# Designing a minibinder for a cupin domain-containing protein

The target is a cupin domain-containing protein from the Terrabacteria group.

Target sequence: MSIHLDDMPVEIDQGDLQTRYLELGGMSIRYVRVPAGADMAPLLKGLPDDRCPSPHWGIVLTGALNVVHGDGSTETATAGSVYYWPPGHTATTEEPAEFIEVGPVEEMRQFYQHVRAMFSTHEEYEERS

Starting binder: SYYFYESDDERERTKILMIVFFGGASEKSFKKSEKKIKKVKNPKNRKFGERALEIQKKYYKEKLAKKKQ

All structures and binding effects here are computed, and would need experiments to confirm them.

## Helices 2 and 3

Is p.Lys36Tyr harmful or helpful?

Prediction: Helpful, apparently. In binder helix 2, tyrosine rests against target Gln14, as lysine does, and binder Tyr2 gains contact with target Tyr21. The ring may offer a broader packing surface. The swap is carried forward.

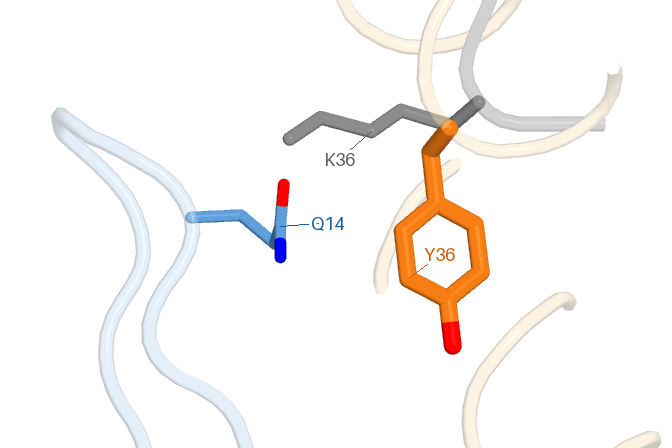
The p.Lys36Tyr swap beside target Gln14, with the old side chain gray, the new one orange and target residues blue. These views use one predicted model apiece and draw its polar contacts as dashes; the text counts only contacts that most of the models share.

Would the p.Lys47Tyr + p.Arg51Ile mutant lose grip on the target?

Prediction: No, its modelled grip stays about the same. In helix 3, Tyr47 lies against target Glu123, Glu126 and Glu127, where lysine only grazes Glu123. Binder Ile51 trades arginine's hydrogen bond to the target Phe119 backbone for contact with His122 and Glu126. Gains and losses may cancel, and neither swap is kept.

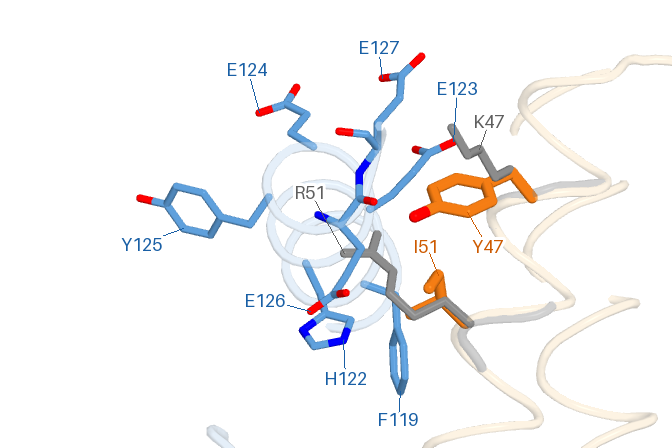
The p.Lys47Tyr + p.Arg51Ile swaps with target Phe119, His122, Glu123, Glu126 and Glu127.

Would skipping p.Tyr36Lys + p.Gln56Asn mean missing a better binder?

Prediction: No, it is expected to bind about as well as the best design so far, which stays. Binder Lys36 only brushes target Gln14, and either amide at binder position 56 hardly reaches target Pro42. Tyrosine's earlier advantage may therefore depend on context.

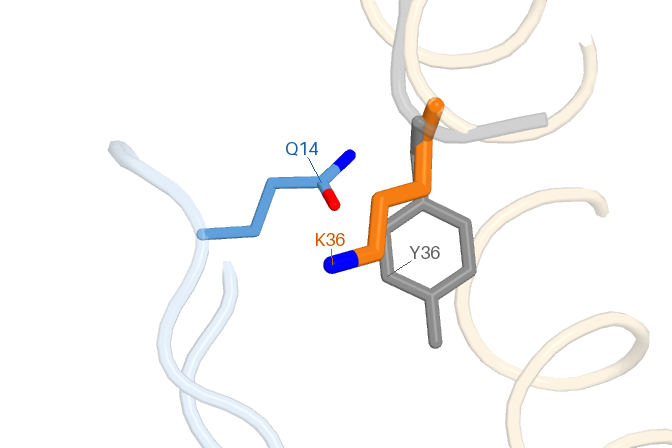
The p.Tyr36Lys swap beside target Gln14.

## The binder's loops

Is p.Glu6Asp a favourable change for binding?

Prediction: Neutral in the model, and not kept. The shorter loop residue retains the salt bridge to target Arg116 and adds one to Arg109. Exposed charge pairs often yield little because water competes for them, which may apply here.

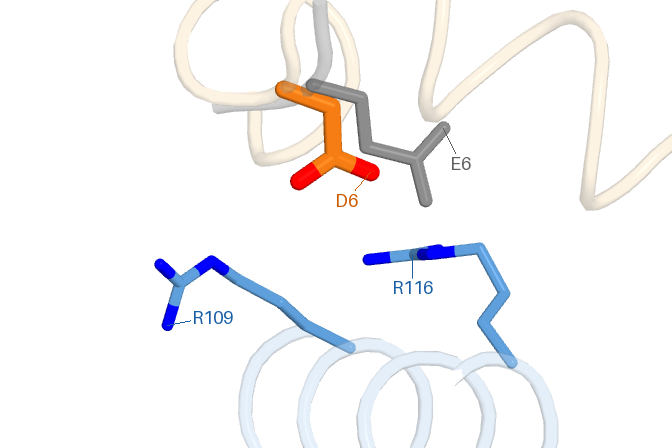
The p.Glu6Asp swap with target Arg109 and Arg116.

Does p.Ala25Asn harm or help?

Prediction: Neither, apparently, so alanine stays. A glancing contact between this loop position and target Gly37 becomes a hydrogen bond between backbones, without evident benefit.

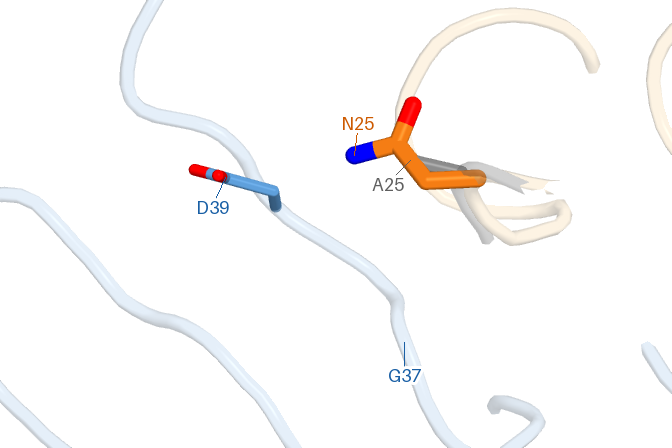
The p.Ala25Asn swap near target Gly37 and Asp39.

## The hydrophobic centre and its borders

Would p.Leu17Gln loosen the binder's grip?

Prediction: Yes, the computed grip loosens, so leucine stays. In helix 1, binder Leu17 nestles against target Leu43, Val115, Arg116 and Phe119. Glutamine loses Val115, and its polar amide probably suits these largely oily surroundings poorly.

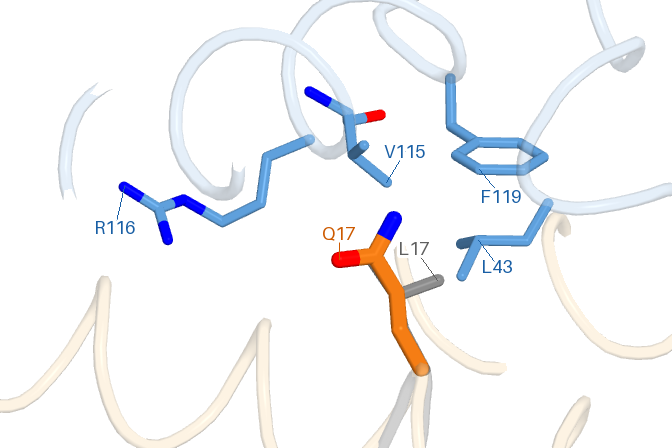
The p.Leu17Gln swap among target Leu43, Val115, Arg116 and Phe119.

Would leaving out p.Ile55Tyr mean overlooking a better binder?

Prediction: Yes, it is predicted to bind better and is kept. In helix 3, isoleucine contacts target Phe119. Tyrosine also reaches target Met118 and Pro42, and hydrogen-bonds to the Pro42 backbone. A long ring with a polar tip seems well matched to this patch.

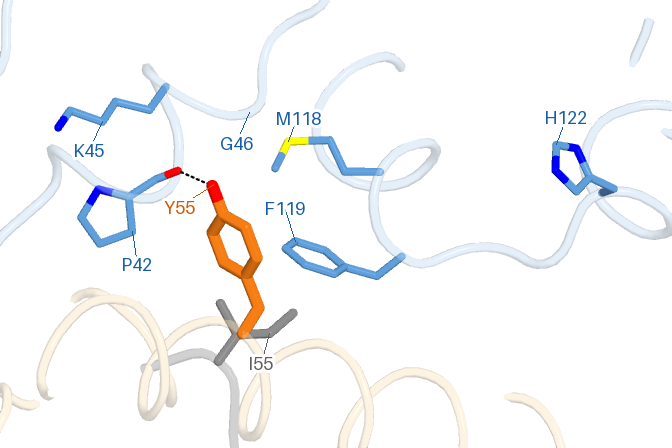
The p.Ile55Tyr swap with target Pro42, Met118 and Phe119.

Does p.Glu6Leu + p.Phe22Leu favour binding?

Prediction: Yes, modelled binding improves, and both swaps are kept. Binder Leu22 in helix 1 retains phenylalanine's contacts with target Leu17 and Met40 and adds Val34. Next door, binder Phe21 gains a backbone hydrogen bond with target Asp39. Binder Leu6 gives up the salt bridge to target Arg116. A better fit at position 22 is plausible, but neither swap is tested alone.

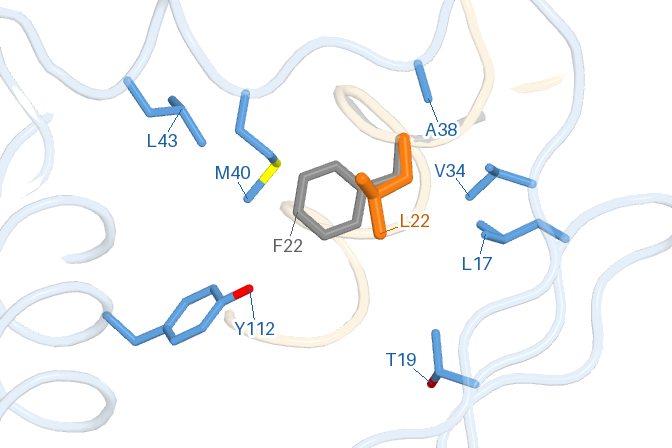
The p.Phe22Leu swap among target Leu17, Val34 and Met40.

Is p.Ile19Thr harmful or helpful?

Prediction: Neither, apparently, and the mutant is set aside. The smaller helix 1 residue keeps target Leu17 but loses Ile12 and Gln14. Meanwhile binder Tyr2 gains contacts with target Glu23, Met108 and Arg109, which may compensate.

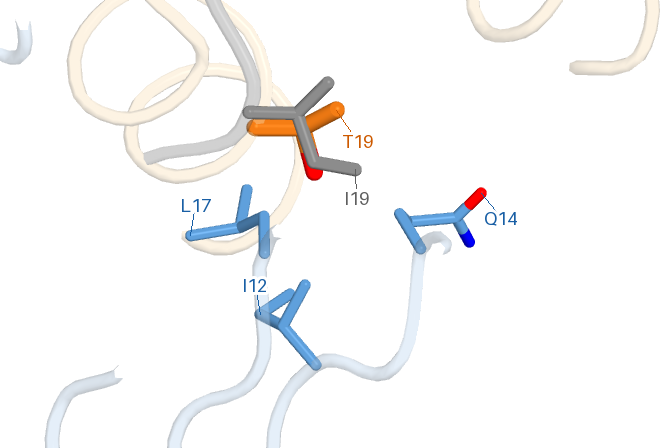
The p.Ile19Thr swap with target Ile12, Gln14 and Leu17.

If p.Phe4Asp + p.Tyr5Asp + p.Thr14Asp + p.Ile19Thr were made, would it lose grip?

Prediction: No, its predicted grip tightens, and all four swaps are carried forward. Loop position 5, previously without a stable partner, forms a salt bridge with target Arg109. In helix 1, Asp14 replaces threonine's hydrogen bond to target Arg116 with a salt bridge and stays against Tyr112. Binder position 4 remains unengaged, and Thr19 loses most of isoleucine's packing. Pairing acids with arginines probably helps, though no single swap can be credited.

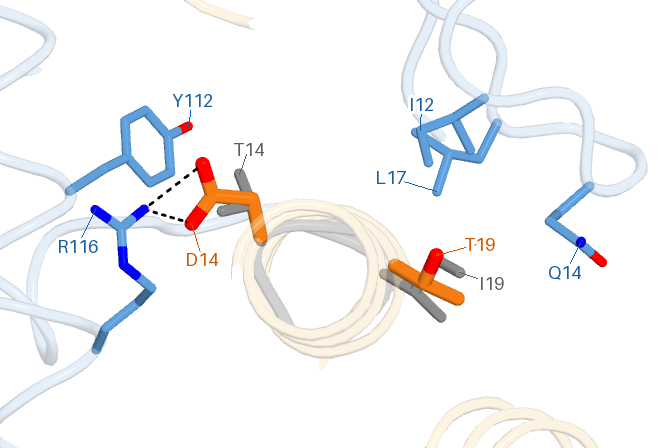
The p.Thr14Asp + p.Ile19Thr swaps with target Ile12, Gln14, Leu17, Tyr112 and Arg116.

Would passing over p.Phe21Ile mean missing a better binder?

Prediction: No, computed binding declines sharply, so phenylalanine stays. In helix 1, isoleucine still meets target Pro42 and Leu43 but loses Phe119 and the backbone hydrogen bond with Asp39. Binder Tyr60 also loses its bond to that aspartate. The shorter, branched side chain probably cannot seat the helix as a ring does.

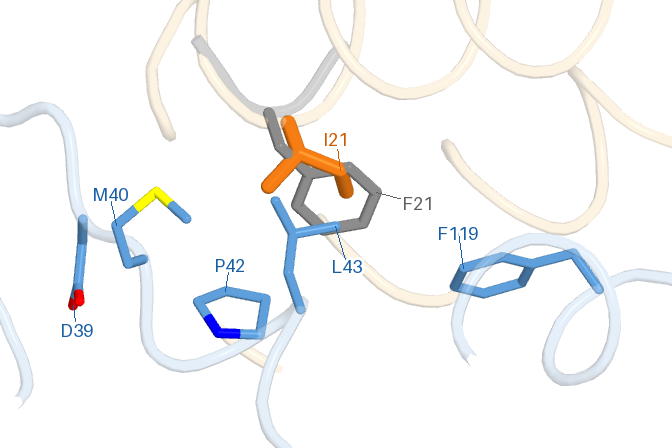
The p.Phe21Ile swap among target Asp39, Pro42, Leu43 and Phe119.

Is p.Leu22Phe + p.Tyr36Lys favourable for binding?

Prediction: No, it is modelled as unfavourable and is discarded. Binder Phe22 adds contact with target Thr19, and binder Lys36 still meets target Gln14. However, binder Phe21 and Tyr60 lose their hydrogen bonds to target Asp39. Extra bulk at position 22 may disturb them, although the two reversions are not separated here.

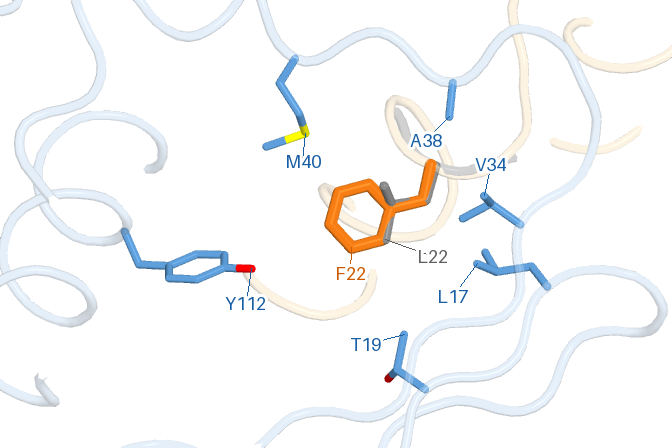
The p.Leu22Phe swap with target Leu17, Thr19, Val34 and Met40.

Does p.Leu6Gln + p.Leu22Gly + p.Gly24Leu + p.Lys32Tyr harm or help?

Prediction: It apparently does great harm, and none of it is kept. Glycine removes binder Leu22's packing against target Leu17, Val34 and Met40. Binder Leu24 settles against target Pro35 and Ala38, binder Tyr32 reaches target Gln14, and position 6 remains peripheral. The vacated hydrophobic patch is a likely cause, but binder Asp5 also loses its salt bridge.

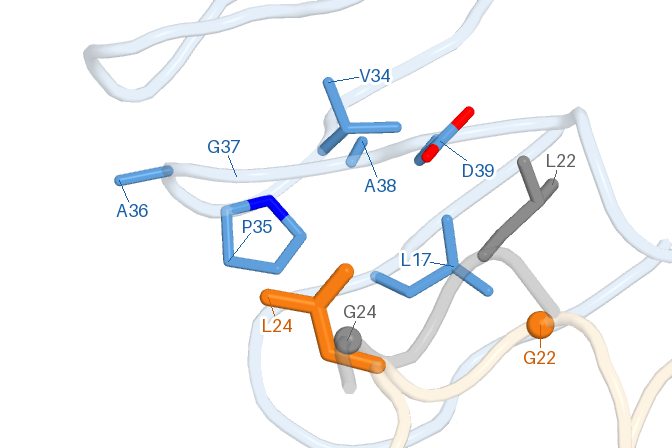
The p.Leu22Gly + p.Gly24Leu swaps near target Leu17, Val34, Pro35 and Ala38.

Would p.Asp5Glu + p.Leu17Met weaken the binder's hold?

Prediction: No, the expected hold is about the same, and neither swap is kept. Binder Glu5 preserves the salt bridge to target Arg109. Binder Met17 keeps target Val115 while exchanging Arg116 and Phe119 for Met40 and Tyr112. Conserving the acid and the hydrophobic side chain seems sufficient.

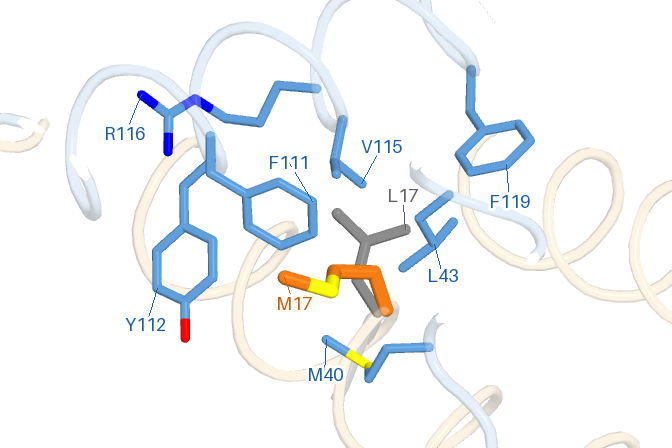
The p.Leu17Met swap among target Met40, Tyr112, Val115, Arg116 and Phe119.

## Polar edges and aromatic contacts

Would omitting p.Lys32Asn mean missing a better binder?

Prediction: No, predicted binding is about equal, so lysine stays. This helix 2 lysine only skims target Asp16, and asparagine finds no lasting partner, so there is probably little to lose.

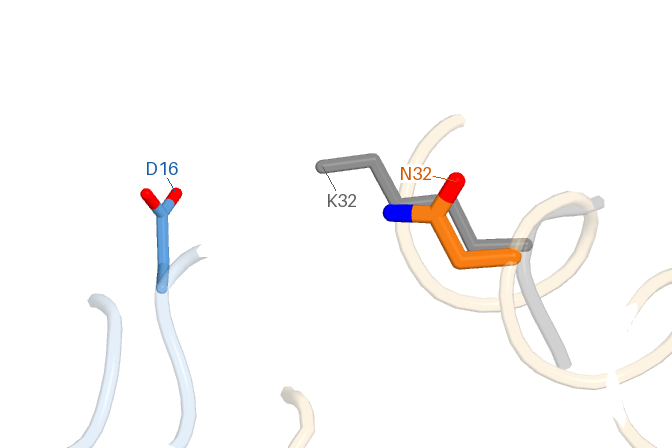
The p.Lys32Asn swap near target Asp16.

Is p.Glu10Asp + p.Phe21Tyr a favourable change?

Prediction: Neutral in the model, and not carried forward. In helix 1, Asp10 keeps the salt bridge to target Arg128 and adds one to Arg116. Binder Tyr21 loses target Phe119 but retains Pro42, Leu43 and the Asp39 backbone bond. This suggests that losing Phe119 does not by itself explain isoleucine's poor showing.

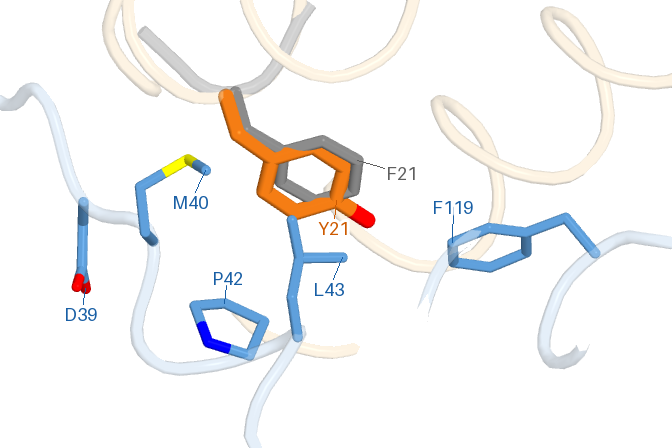
The p.Phe21Tyr swap with target Asp39, Pro42, Leu43 and Phe119.

Is p.Tyr55Arg harmful or helpful?

Prediction: Harmful, apparently, so tyrosine stays. Arginine hydrogen-bonds to the target backbone at both Pro42 and Lys45 but loses Met118. Binder Leu22 also loses target Met40, and binder Phe21 its backbone bond. The added hydrogen bond seems a poor substitute for the ring's packing.

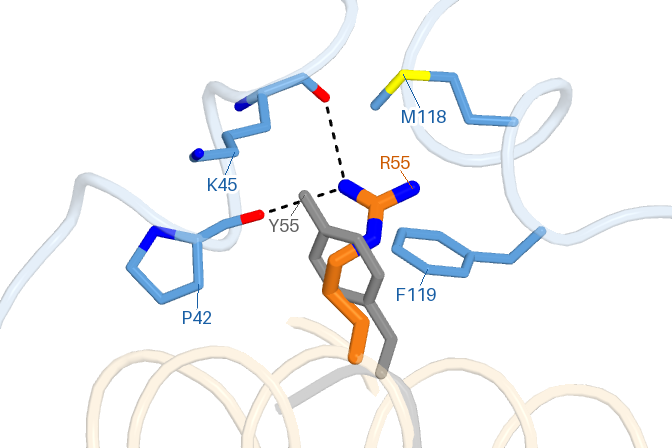
The p.Tyr55Arg swap with target Pro42, Lys45, Met118 and Phe119.

Would the p.Asp5Pro mutant lose grip?

Prediction: Yes, its modelled grip loosens, so aspartate stays. Proline touches target Arg109 but cannot form the salt bridge. Binder Tyr2 also loses contacts with target Glu23, Met108 and Arg109, perhaps because proline constrains the loop.

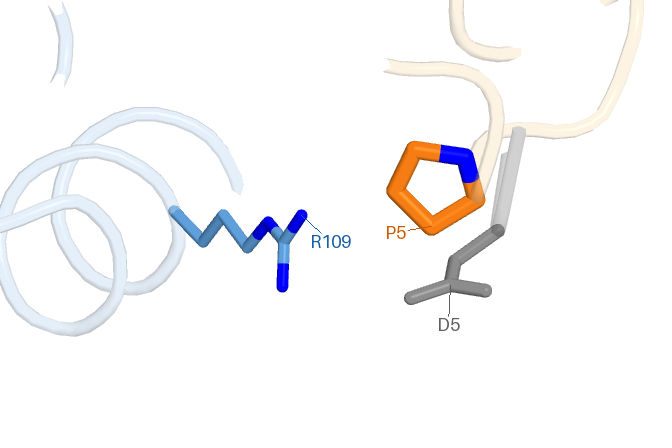
The p.Asp5Pro swap beside target Arg109.

Would skipping p.Asp14Asn + p.Leu17Arg + p.Tyr55Phe + p.Tyr60Gln mean missing a better binder?

Prediction: No, computed binding declines, and the mutant is dropped. Binder Asn14 loses the salt bridge to target Arg116, while binder Arg17 brings positive charge into a hydrophobic site and close to target Arg128. In helix 3, Phe55 lacks tyrosine's hydrogen bond to target Pro42. Binder Gln60 still bonds to target Asp39 but no longer packs against it or Pro42. Any of these changes could contribute.

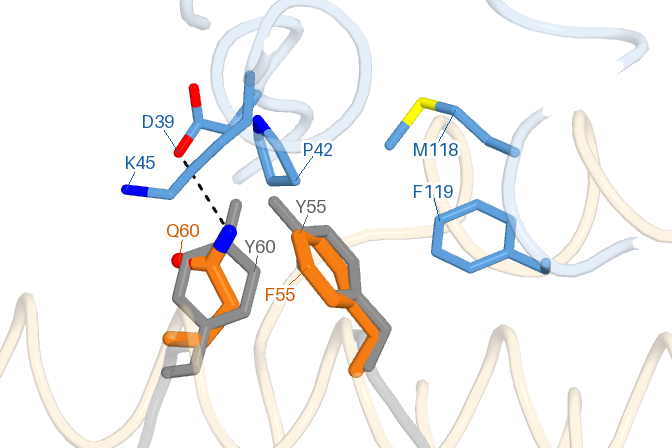
The p.Tyr55Phe + p.Tyr60Gln swaps with target Asp39, Pro42, Lys45, Met118 and Phe119.

## The whole interface

The best design overall carries p.Phe4Asp + p.Tyr5Asp + p.Glu6Leu + p.Thr14Asp + p.Ile19Thr + p.Phe22Leu + p.Lys36Tyr + p.Ile55Tyr. It is predicted to be far better than the starting binder, and its interface is modelled with confidence.

Final binder: SYYDDLSDDERERDKILMTVFLGGASEKSFKKSEKYIKKVKNPKNRKFGERALEYQKKYYKEKLAKKKQ

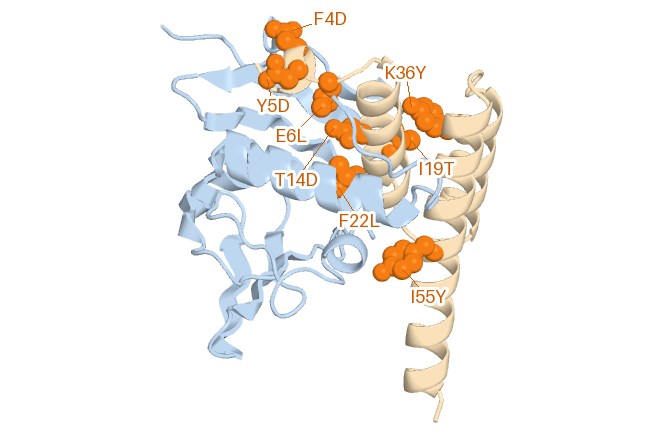
The final complex, with the target pale blue, the binder pale orange and side chains that differ from the start as orange spheres.

The predictions favour a hydrophobic centre built on binder positions 17, 21, 22 and 55. Position 17 suits leucine, or apparently methionine, against target Val115. Position 21 suits an aromatic ring against target Pro42 and Leu43, with its backbone bonded to Asp39. The best designs have leucine at 22, facing target Leu17, Val34 and Met40. Tyrosine at 55 combines packing on target Met118 and Phe119 with a hydrogen bond to Pro42.

Around this centre, they favour acids at binder positions 5 and 14, facing target Arg109 and Arg116, although position 14 is only tested alongside other swaps. Tyrosine at binder position 36 helps less consistently, and extra peripheral contacts often bring nothing.

The predictions argue against glutamine at binder position 17, isoleucine at 21, arginine at 55 and proline at 5. On the weaker evidence of combined swaps, arginine at 17 and glycine at 22 are also best avoided.